# Interface mutations in a minibinder against a MucR family regulator

The target was a bacterial transcriptional regulator of the MucR family. The site on it combined a stretch rich in lysine and arginine with a helix bearing both hydrophobic and charged side chains.

Target sequence: MDNQRDLVRMAAEIAAAYVSANPVQAQELPALIRTVHSALLEVSGVTAVAAESVLEPAVSIKKSVTADYIICLEDGKKFKSLKRHLRTRYAMTPEEYRTKWSLPHDYPMVAPNYAKERSNLAKRMGLGQTRKGG

Starting binder, 64 residues in three helices: SQKELAEQIFLAFWQVADANEKLSERALKRKLRALVRYFVEEKGMDRRLAEKVIRTLMEDDGVQ

Structure prediction before any mutation:
Amino acid sequence: MDNQRDLVRMAAEIAAAYVSANPVQAQELPALIRTVHSALLEVSGVTAVAAESVLEPAVSIKKSVTADYIICLEDGKKFKSLKRHLRTRYAMTPEEYRTKWSLPHDYPMVAPNYAKERSNLAKRMGLGQTRKGG
Amino acid sequence: SQKELAEQIFLAFWQVADANEKLSERALKRKLRALVRYFVEEKGMDRRLAEKVIRTLMEDDGVQ
Repeated sequence: MDNQRDLVRMAAEIAAAYVSANPVQAQELPALIRTVHSALLEVSGVTAVAAESVLEPAVSIKKSVTADYIICLEDGKKFKSLKRHLRTRYAMTPEEYRTKWSLPHDYPMVAPNYAKERSNLAKRMGLGQTRKGG
Repeated sequence: SQKELAEQIFLAFWQVADANEKLSERALKRKLRALVRYFVEEKGMDRRLAEKVIRTLMEDDGVQ
């Protein structure tokens, strides 16, 4: 995408202009370029929205999982199973969601008690052990 | 009993929903209506109960 190349080029131009009026040691130049590039990403609307937002979740991540429901970090709504909401509303997979919010790989998509209820019912009805009836 | 049928349709719901994660909500709702019809017509489940259980499960799973 030309936008990323454009931002790198603009960062180099800004850094060059700054250096021509402000002496900077050569070893400091990479950090200057990164700082300018990061600022450009922030103001361009793609990375700046994400970086400036600081990824503020709707509730604290530790409070987002309760025994009976999971609170979606995107919007604060409660669900017993989160996967379909993420896909339908945000076009997001569970993996993308965990990556976005820096969640552990085992962060649940189904509330613990809801998952237990499904498992217990399946065992009681024999669905989890044998799938063919006679 | 109607309680046992509610438990069966509950399990059938999540199997359908989990197996069809990529379906549109319209297509998924069509499958869920067929599931309700099956339990009412073939299993003798009370229709109001079957629809209530499925509606509640849809809300809990984020199906609009």

All structures and binding effects were computed, and none was checked by experiment.

At the start, binder helix 1 lay against the target helix spanning Tyr114 to Met125. The binder's first loop and parts of helices 2 and 3 met the target's basic stretch, Lys80 to Arg89. Each trial made two mutations in the working design, the best binder up to that point, and was compared with it. Residues numbered above 64 belong to the target.

## The first loop and neighboring helices

Trial 1 combined Gln15→Thr in helix 1 with Leu23→Pro in the first loop and ranked lower. Gln15 had made no stable target contact, and Leu23 had only grazed target Arg84 and Arg87. The variant could not be placed reliably on the target. Proline may have restricted the loop's backbone, but its effect was not isolated.

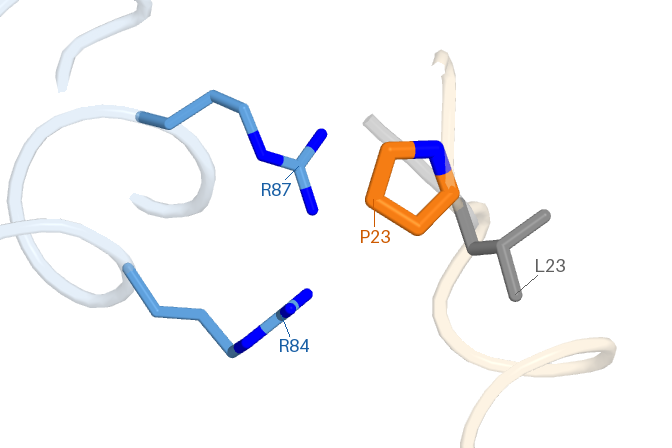
Leu23→Pro overlaid on the earlier pose near target Arg84 and Arg87, with the old side chain gray, the new one orange and target residues blue. Each close-up shows one of several predicted models, with close polar atoms joined by dashes; only those that persist from model to model count as bonds in the text.

In trial 2, Glu4→Met in helix 1 and Glu25→Asp in helix 2 increased predicted affinity. Position 4 brushed target Met125 before and after. Glu25 had rested against target Thr88, whereas the shorter Asp25 formed salt bridges with Arg84 and Arg89, suggesting a better placed charge. Binder Glu21 also gained a backbone hydrogen bond to Arg84, while Asp61 lost its salt bridge to that residue. Both mutations were carried forward.

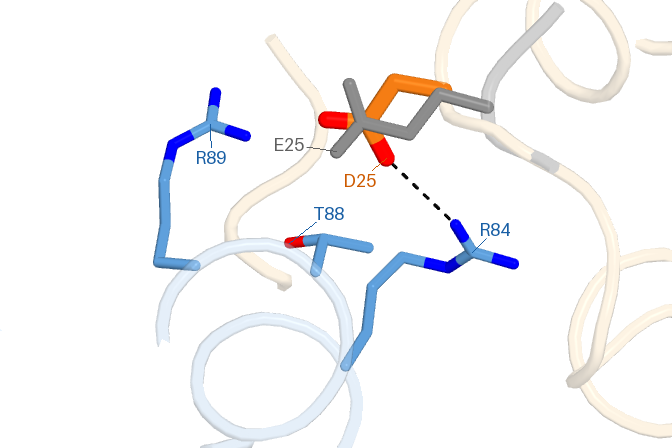
Glu25→Asp with target Arg84, Thr88 and Arg89.

Trial 3 made Asn20→Tyr and Glu21→Leu in the first loop, and computed binding went down sharply. Both original residues had made backbone hydrogen bonds to target Arg84, and Glu21 had formed a salt bridge with Lys83. No dependable binding arrangement emerged, possibly because leucine offered this basic surface no opposing charge.

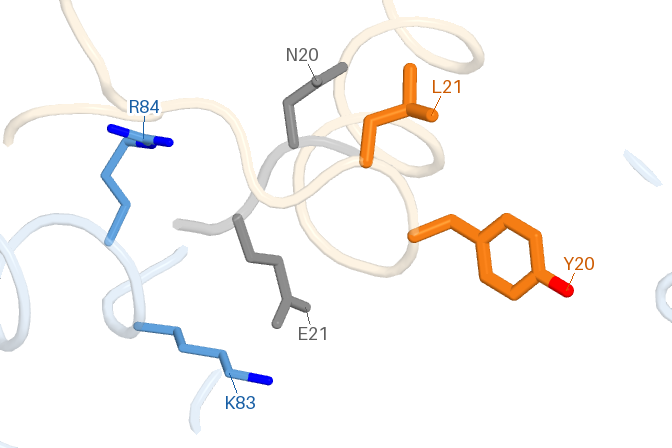
Asn20→Tyr and Glu21→Leu overlaid on the earlier pose beside target Lys83 and Arg84.

With Glu7→Gln in helix 1 and Lys22→Met in the loop, trial 4 ranked about the same. Position 7 kept its contact with target Leu121 but lost Met125 and a salt bridge to Arg124. Met22 settled against target Arg87, which lysine had hardly reached. These effects may have offset each other, and neither mutation was kept.

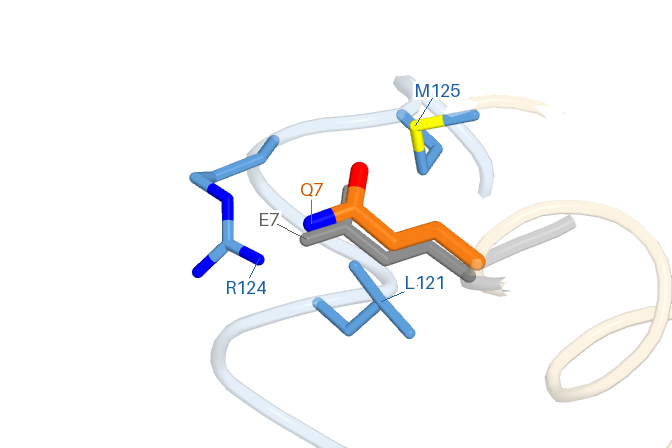
Glu7→Gln with target Leu121, Arg124 and Met125.

## Helix 3 and the interface margins

Trial 5 introduced Glu59→Lys and Asp61→Glu in helix 3 and ranked higher. Position 59 remained in marginal contact with target Phe79. Glu61 preserved the hydrogen bond to target Ser81 and added both a hydrogen bond and packing with Tyr114. Its extra methylene plausibly let the carboxylate reach both partners, although Lys59 may also have contributed. Both mutations entered the working design.

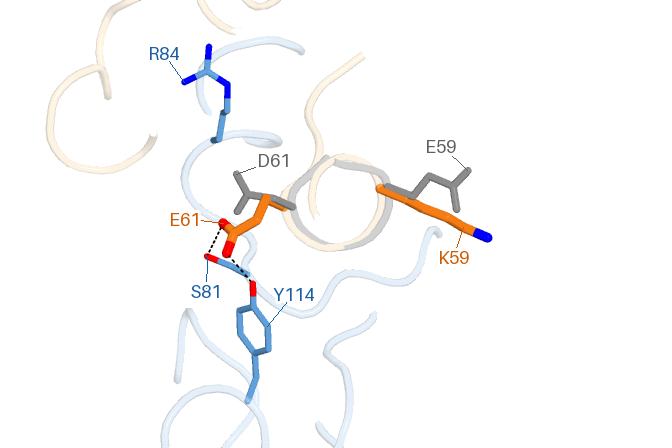
Asp61→Glu and Glu59→Lys with target Ser81, Arg84 and Tyr114.

Gln15→Arg in helix 1 and Leu57→Pro in helix 3 decreased predicted affinity in trial 6. Gln15 had skimmed target Arg131 and Leu57 had lain against Tyr114, but neither replacement held a stable contact. Proline lacks the amide hydrogen needed within a helix, so it may also have distorted helix 3.

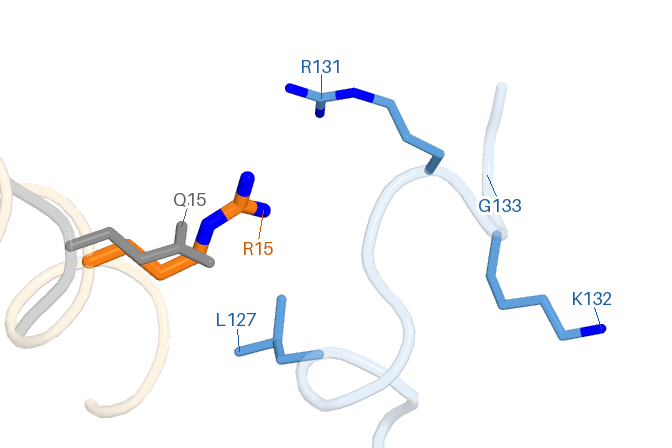
Gln15→Arg near target Leu127, Arg131, Lys132 and Gly133.

Trial 7 paired Asp18→Glu in helix 1 with Lys22→Gln in the loop, leaving computed binding essentially unchanged. Either acid at position 18 formed a salt bridge with target Arg118, suggesting some latitude in length. Position 22 stayed at the fringe of target Arg87. The working design was retained.

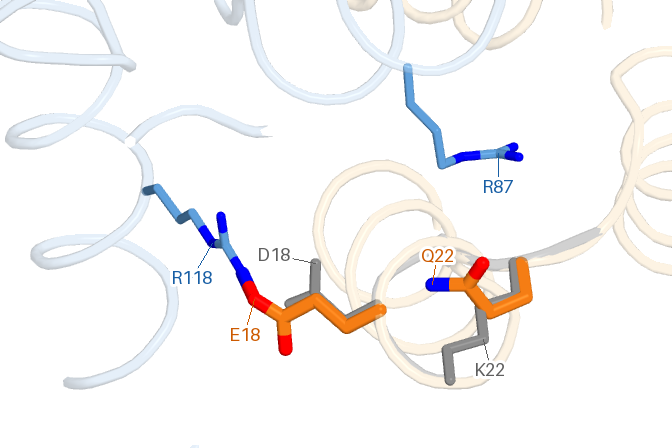
Asp18→Glu and Lys22→Gln with target Arg87 and Arg118.

In trial 8, the variant carrying Tyr38→Leu in helix 2 and Gly62→Trp after helix 3 ranked far lower. Tyr38 had had no consistent target partner, while Gly62 had lightly touched target Phe79, His85 and Thr88. The variant's placement was uncertain. A bulky indole may not have fitted where glycine sat, or losing Tyr38 may have disturbed the binder's fold.

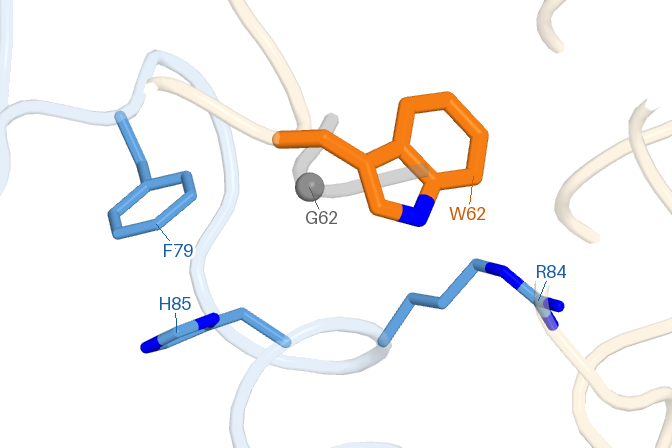
Gly62→Trp with target Phe79, Arg84 and His85.

Met4→Gln in helix 1 and Asn20→Tyr in the loop made little difference to predicted affinity in trial 9 and were not kept. Position 4 lost its faint contact with target Met125, and Tyr20, like Asn20 in this working design, only grazed Arg84. This tolerance pointed to Glu21→Leu as the likelier cause of the decline in trial 3.

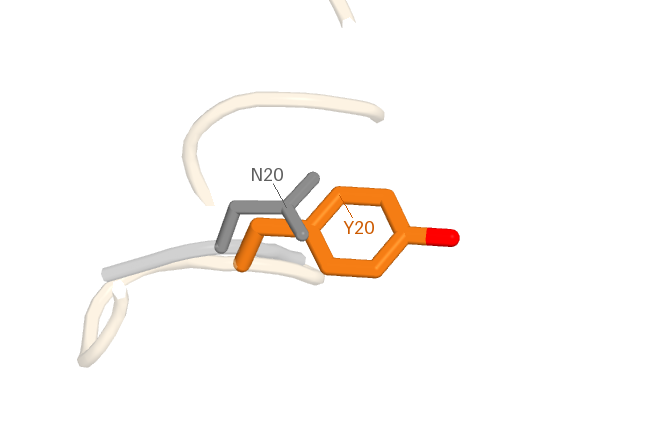
Asn20→Tyr, with no target residue near enough to be shown.

## Contacts around target Lys80, Arg84 and Tyr114

Trial 10 tested Tyr38→Phe in helix 2 with Glu61→Tyr in helix 3, and computed binding went down. Position 38 still made no stable target contact. Tyr61 gave up the hydrogen bonds to target Ser81 and Tyr114 and leaned on Arg84, which gained contact with binder Val63 but lost Leu28. The new packing apparently did not replace the polar interactions.

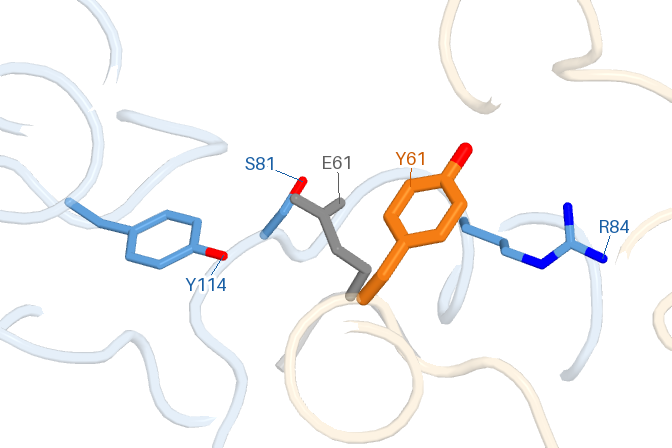
Glu61→Tyr with target Ser81, Arg84 and Tyr114.

Leu28→Gly in helix 2 and Asp60→Leu in helix 3 greatly decreased predicted affinity in trial 11. Leu28 had rested against target Arg84, while Asp60 had packed against Lys80 and made backbone-to-backbone hydrogen bonds with Lys80 and Ser81. No reliable complex was obtained. Glycine removes side-chain packing and tends to weaken helices, but either mutation could have been responsible.

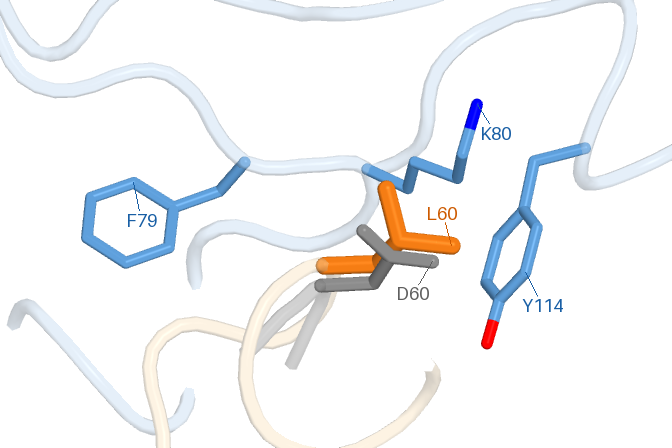
Asp60→Leu overlaid on the earlier pose near target Phe79, Lys80 and Tyr114.

Trial 12, with Met4→Thr in helix 1 and Asp60→Asn in helix 3, ranked about level and was not carried forward. Asn60 preserved the contacts with target Lys80 and Ser81, suggesting that charge was dispensable there. Thr4 lost the slight contact with target Met125. The repeated tolerance at position 4 favored Asp25 as the source of the gain in trial 2.

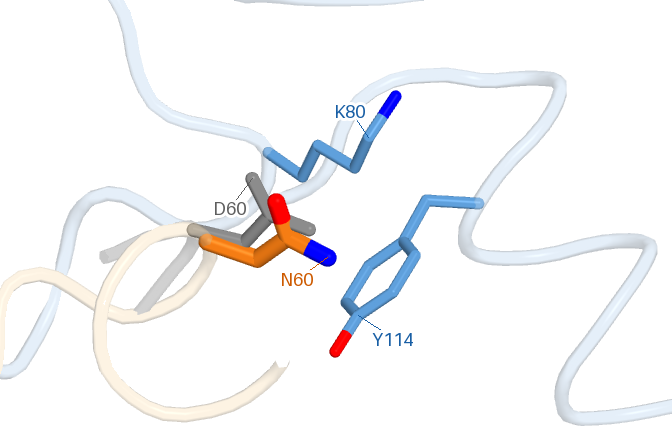
Asp60→Asn with target Lys80 and Tyr114.

After Glu21→Asp in the loop and Glu61→Gln in helix 3, computed binding went down in trial 13. Asp21 kept the salt bridge to target Lys83 and the backbone bond to Arg87, but lost packing with Lys83 and the backbone bond to Arg84. Another backbone bond to Arg84 shifted from binder Ser24 to Asn20. Gln61 touched target Ser81 but bonded to neither it nor Tyr114, suggesting that glutamate's charge mattered as well as its length.

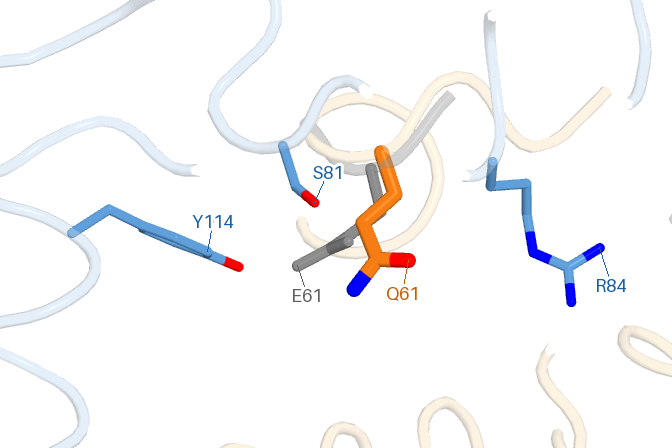
Glu61→Gln with target Ser81, Arg84 and Tyr114.

Trial 14 combined the loop mutation Lys22→Asp with Glu61→Tyr and ranked lower. Position 22 still only brushed target Arg87, and Tyr61 again exchanged Ser81 and Tyr114 for Arg84. Binder Glu21 and Leu28 lost contacts with Arg84, while Val63 gained one and Trp14 met Ser81. The resemblance to trial 10 implicated the shared tyrosine.

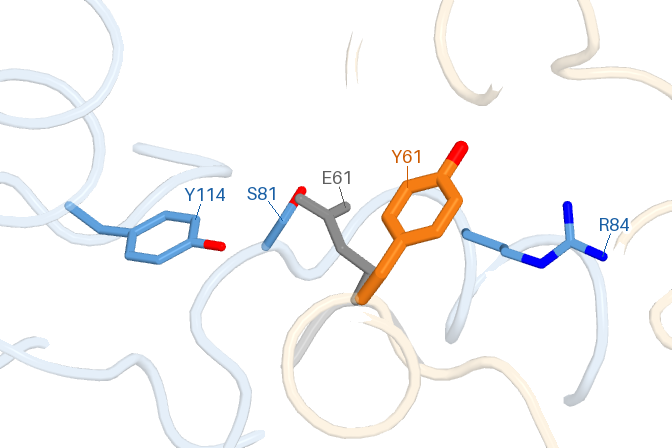
Glu61→Tyr beside target Ser81, Arg84 and Tyr114.

## Helix 1 and the adjoining contacts

In trial 15, Phe10→Met in helix 1 and Asp60→Leu in helix 3 decreased predicted affinity steeply. Phe10 had packed against target Tyr114 and Leu121, whereas Met10 made only glancing contact with Leu121. Leu60 held on to target Lys80 but lost the backbone bond to Ser81. Together with trial 11, this suggested that leucine suited position 60 poorly, although it was never tested alone.

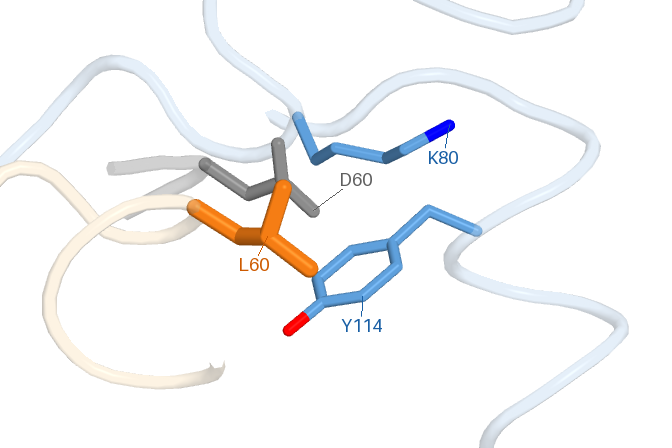
Asp60→Leu with target Lys80 and Tyr114.

Trial 16 made Trp14→Tyr in helix 1 and Leu23→Tyr in the loop, and the variant ranked far lower. Tyr14 retained the hydrogen bond to target Tyr114 and packing with Tyr114 and Arg118. Tyr23 kept a backbone bond to target Arg84 but lost one to Arg87. Binder Asp18 also lost its salt bridge to Arg118, and Glu21 its backbone bond to Arg84, so the cost may have come from disturbed neighbors.

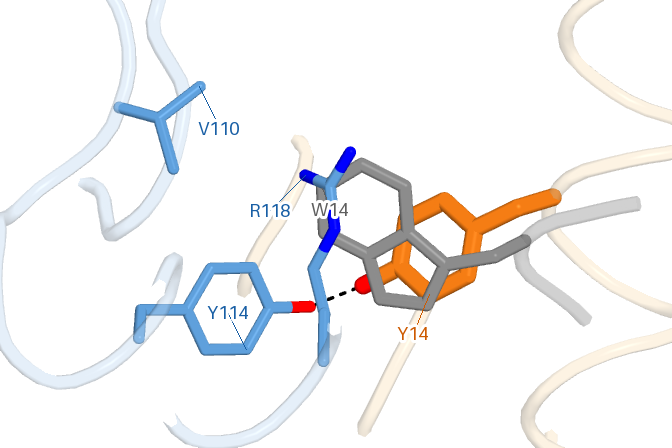
Trp14→Tyr with target Val110, Tyr114 and Arg118.

Leu28→Phe in helix 2 and Leu49→Ile in helix 3 left computed binding about the same in trial 17 and were not adopted. Phe28 lay against target Arg84 as leucine had, suggesting that either hydrophobic side chain could serve. Position 49 had no stable target contact in either form. Binder Glu21 lost its backbone bond to Arg84 without evident cost.

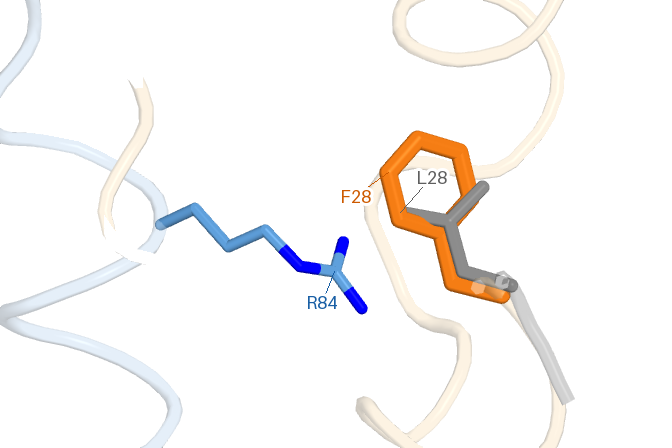
Leu28→Phe with target Arg84.

Trial 18 paired Gln15→Ala in helix 1 with Glu61→Trp in helix 3, and computed binding fell sharply. Ala15 lost a marginal contact with target Arg131. Trp61, like tyrosine, left target Ser81 and Tyr114 for Arg84, which also gained binder Val63 and lost the backbone bond from Glu21. This fitted a preference for glutamate, but the contacts did not explain the larger drop.

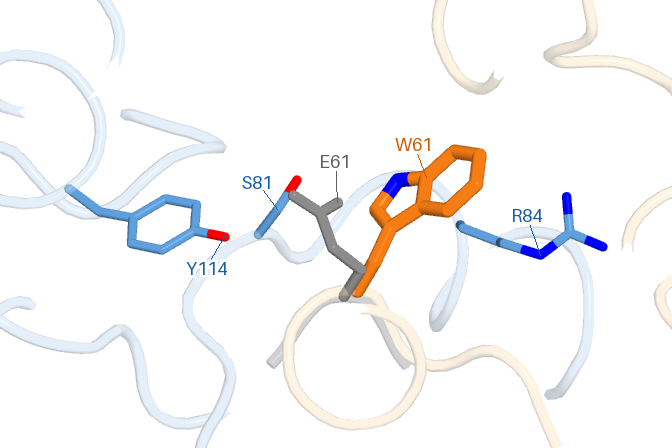
Glu61→Trp with target Ser81, Arg84 and Tyr114.

In trial 19, Phe10→Lys and Leu11→Trp, both in helix 1, greatly increased predicted affinity. Lys10 gave up packing with target Tyr114 but kept Leu121 and formed a salt bridge with Glu117. Trp11 retained leucine's contacts with target Leu121, Ala122 and Met125 and extended to Leu127. Binder Trp14 also gained contact with Glu117. Lysine plausibly supplied both a nonpolar stem and a complementary charge, while the indole covered more hydrophobic surface. Their contributions were not separated, and both were kept.

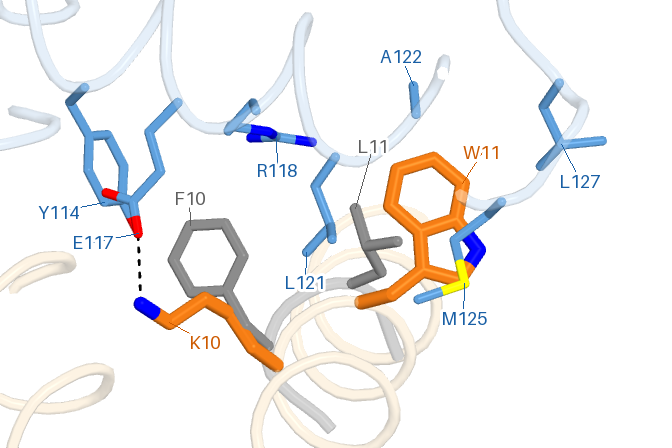
Leu11→Trp and Phe10→Lys with target Tyr114, Glu117, Leu121, Ala122, Met125 and Leu127.

## The complete interface

The best design carried Glu4→Met, Phe10→Lys, Leu11→Trp, Glu25→Asp, Glu59→Lys and Asp61→Glu. It ranked far higher than the start, and its interface was predicted with confidence.

Final sequence: SQKMLAEQIKWAFWQVADANEKLSDRALKRKLRALVRYFVEEKGMDRRLAEKVIRTLMKDEGVQ

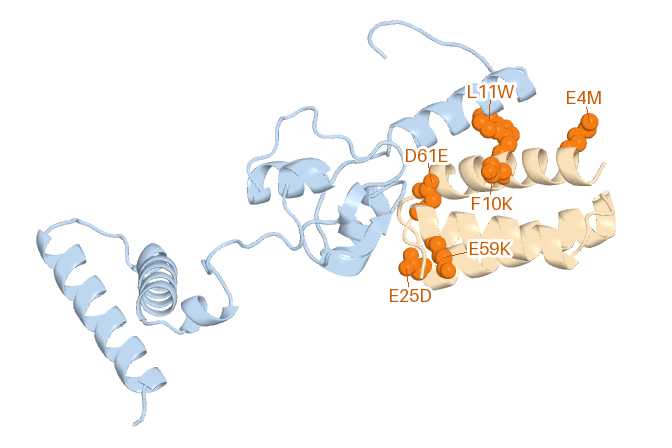
The final complex, with the target pale blue, the binder pale orange and side chains that differ from the start as orange spheres.

Against the target helix, the predictions favored large aromatic side chains flanked by matching charges. Binder Trp11 and Trp14 covered the surface from target Tyr114 to Leu127, while Lys10 paired with Glu117 and an acid at position 18 with Arg118.

Along the basic stretch, they favored binder Glu21 facing target Lys83, Asp25 bridging Arg84 and Arg89, and leucine or phenylalanine at position 28. In helix 3, they favored aspartate or asparagine at position 60, with its backbone bonded to target Lys80 and Ser81, and glutamate at 61 reaching Tyr114. Binder positions 4 and 22 tolerated several side chains.

Although all the evidence came from paired mutations, the predictions argued against aromatic residues or glutamine at binder position 61, leucine at 21 or 60, proline at 23 or 57, glycine at 28, tryptophan at 62, and tyrosines at 14 and 23 together.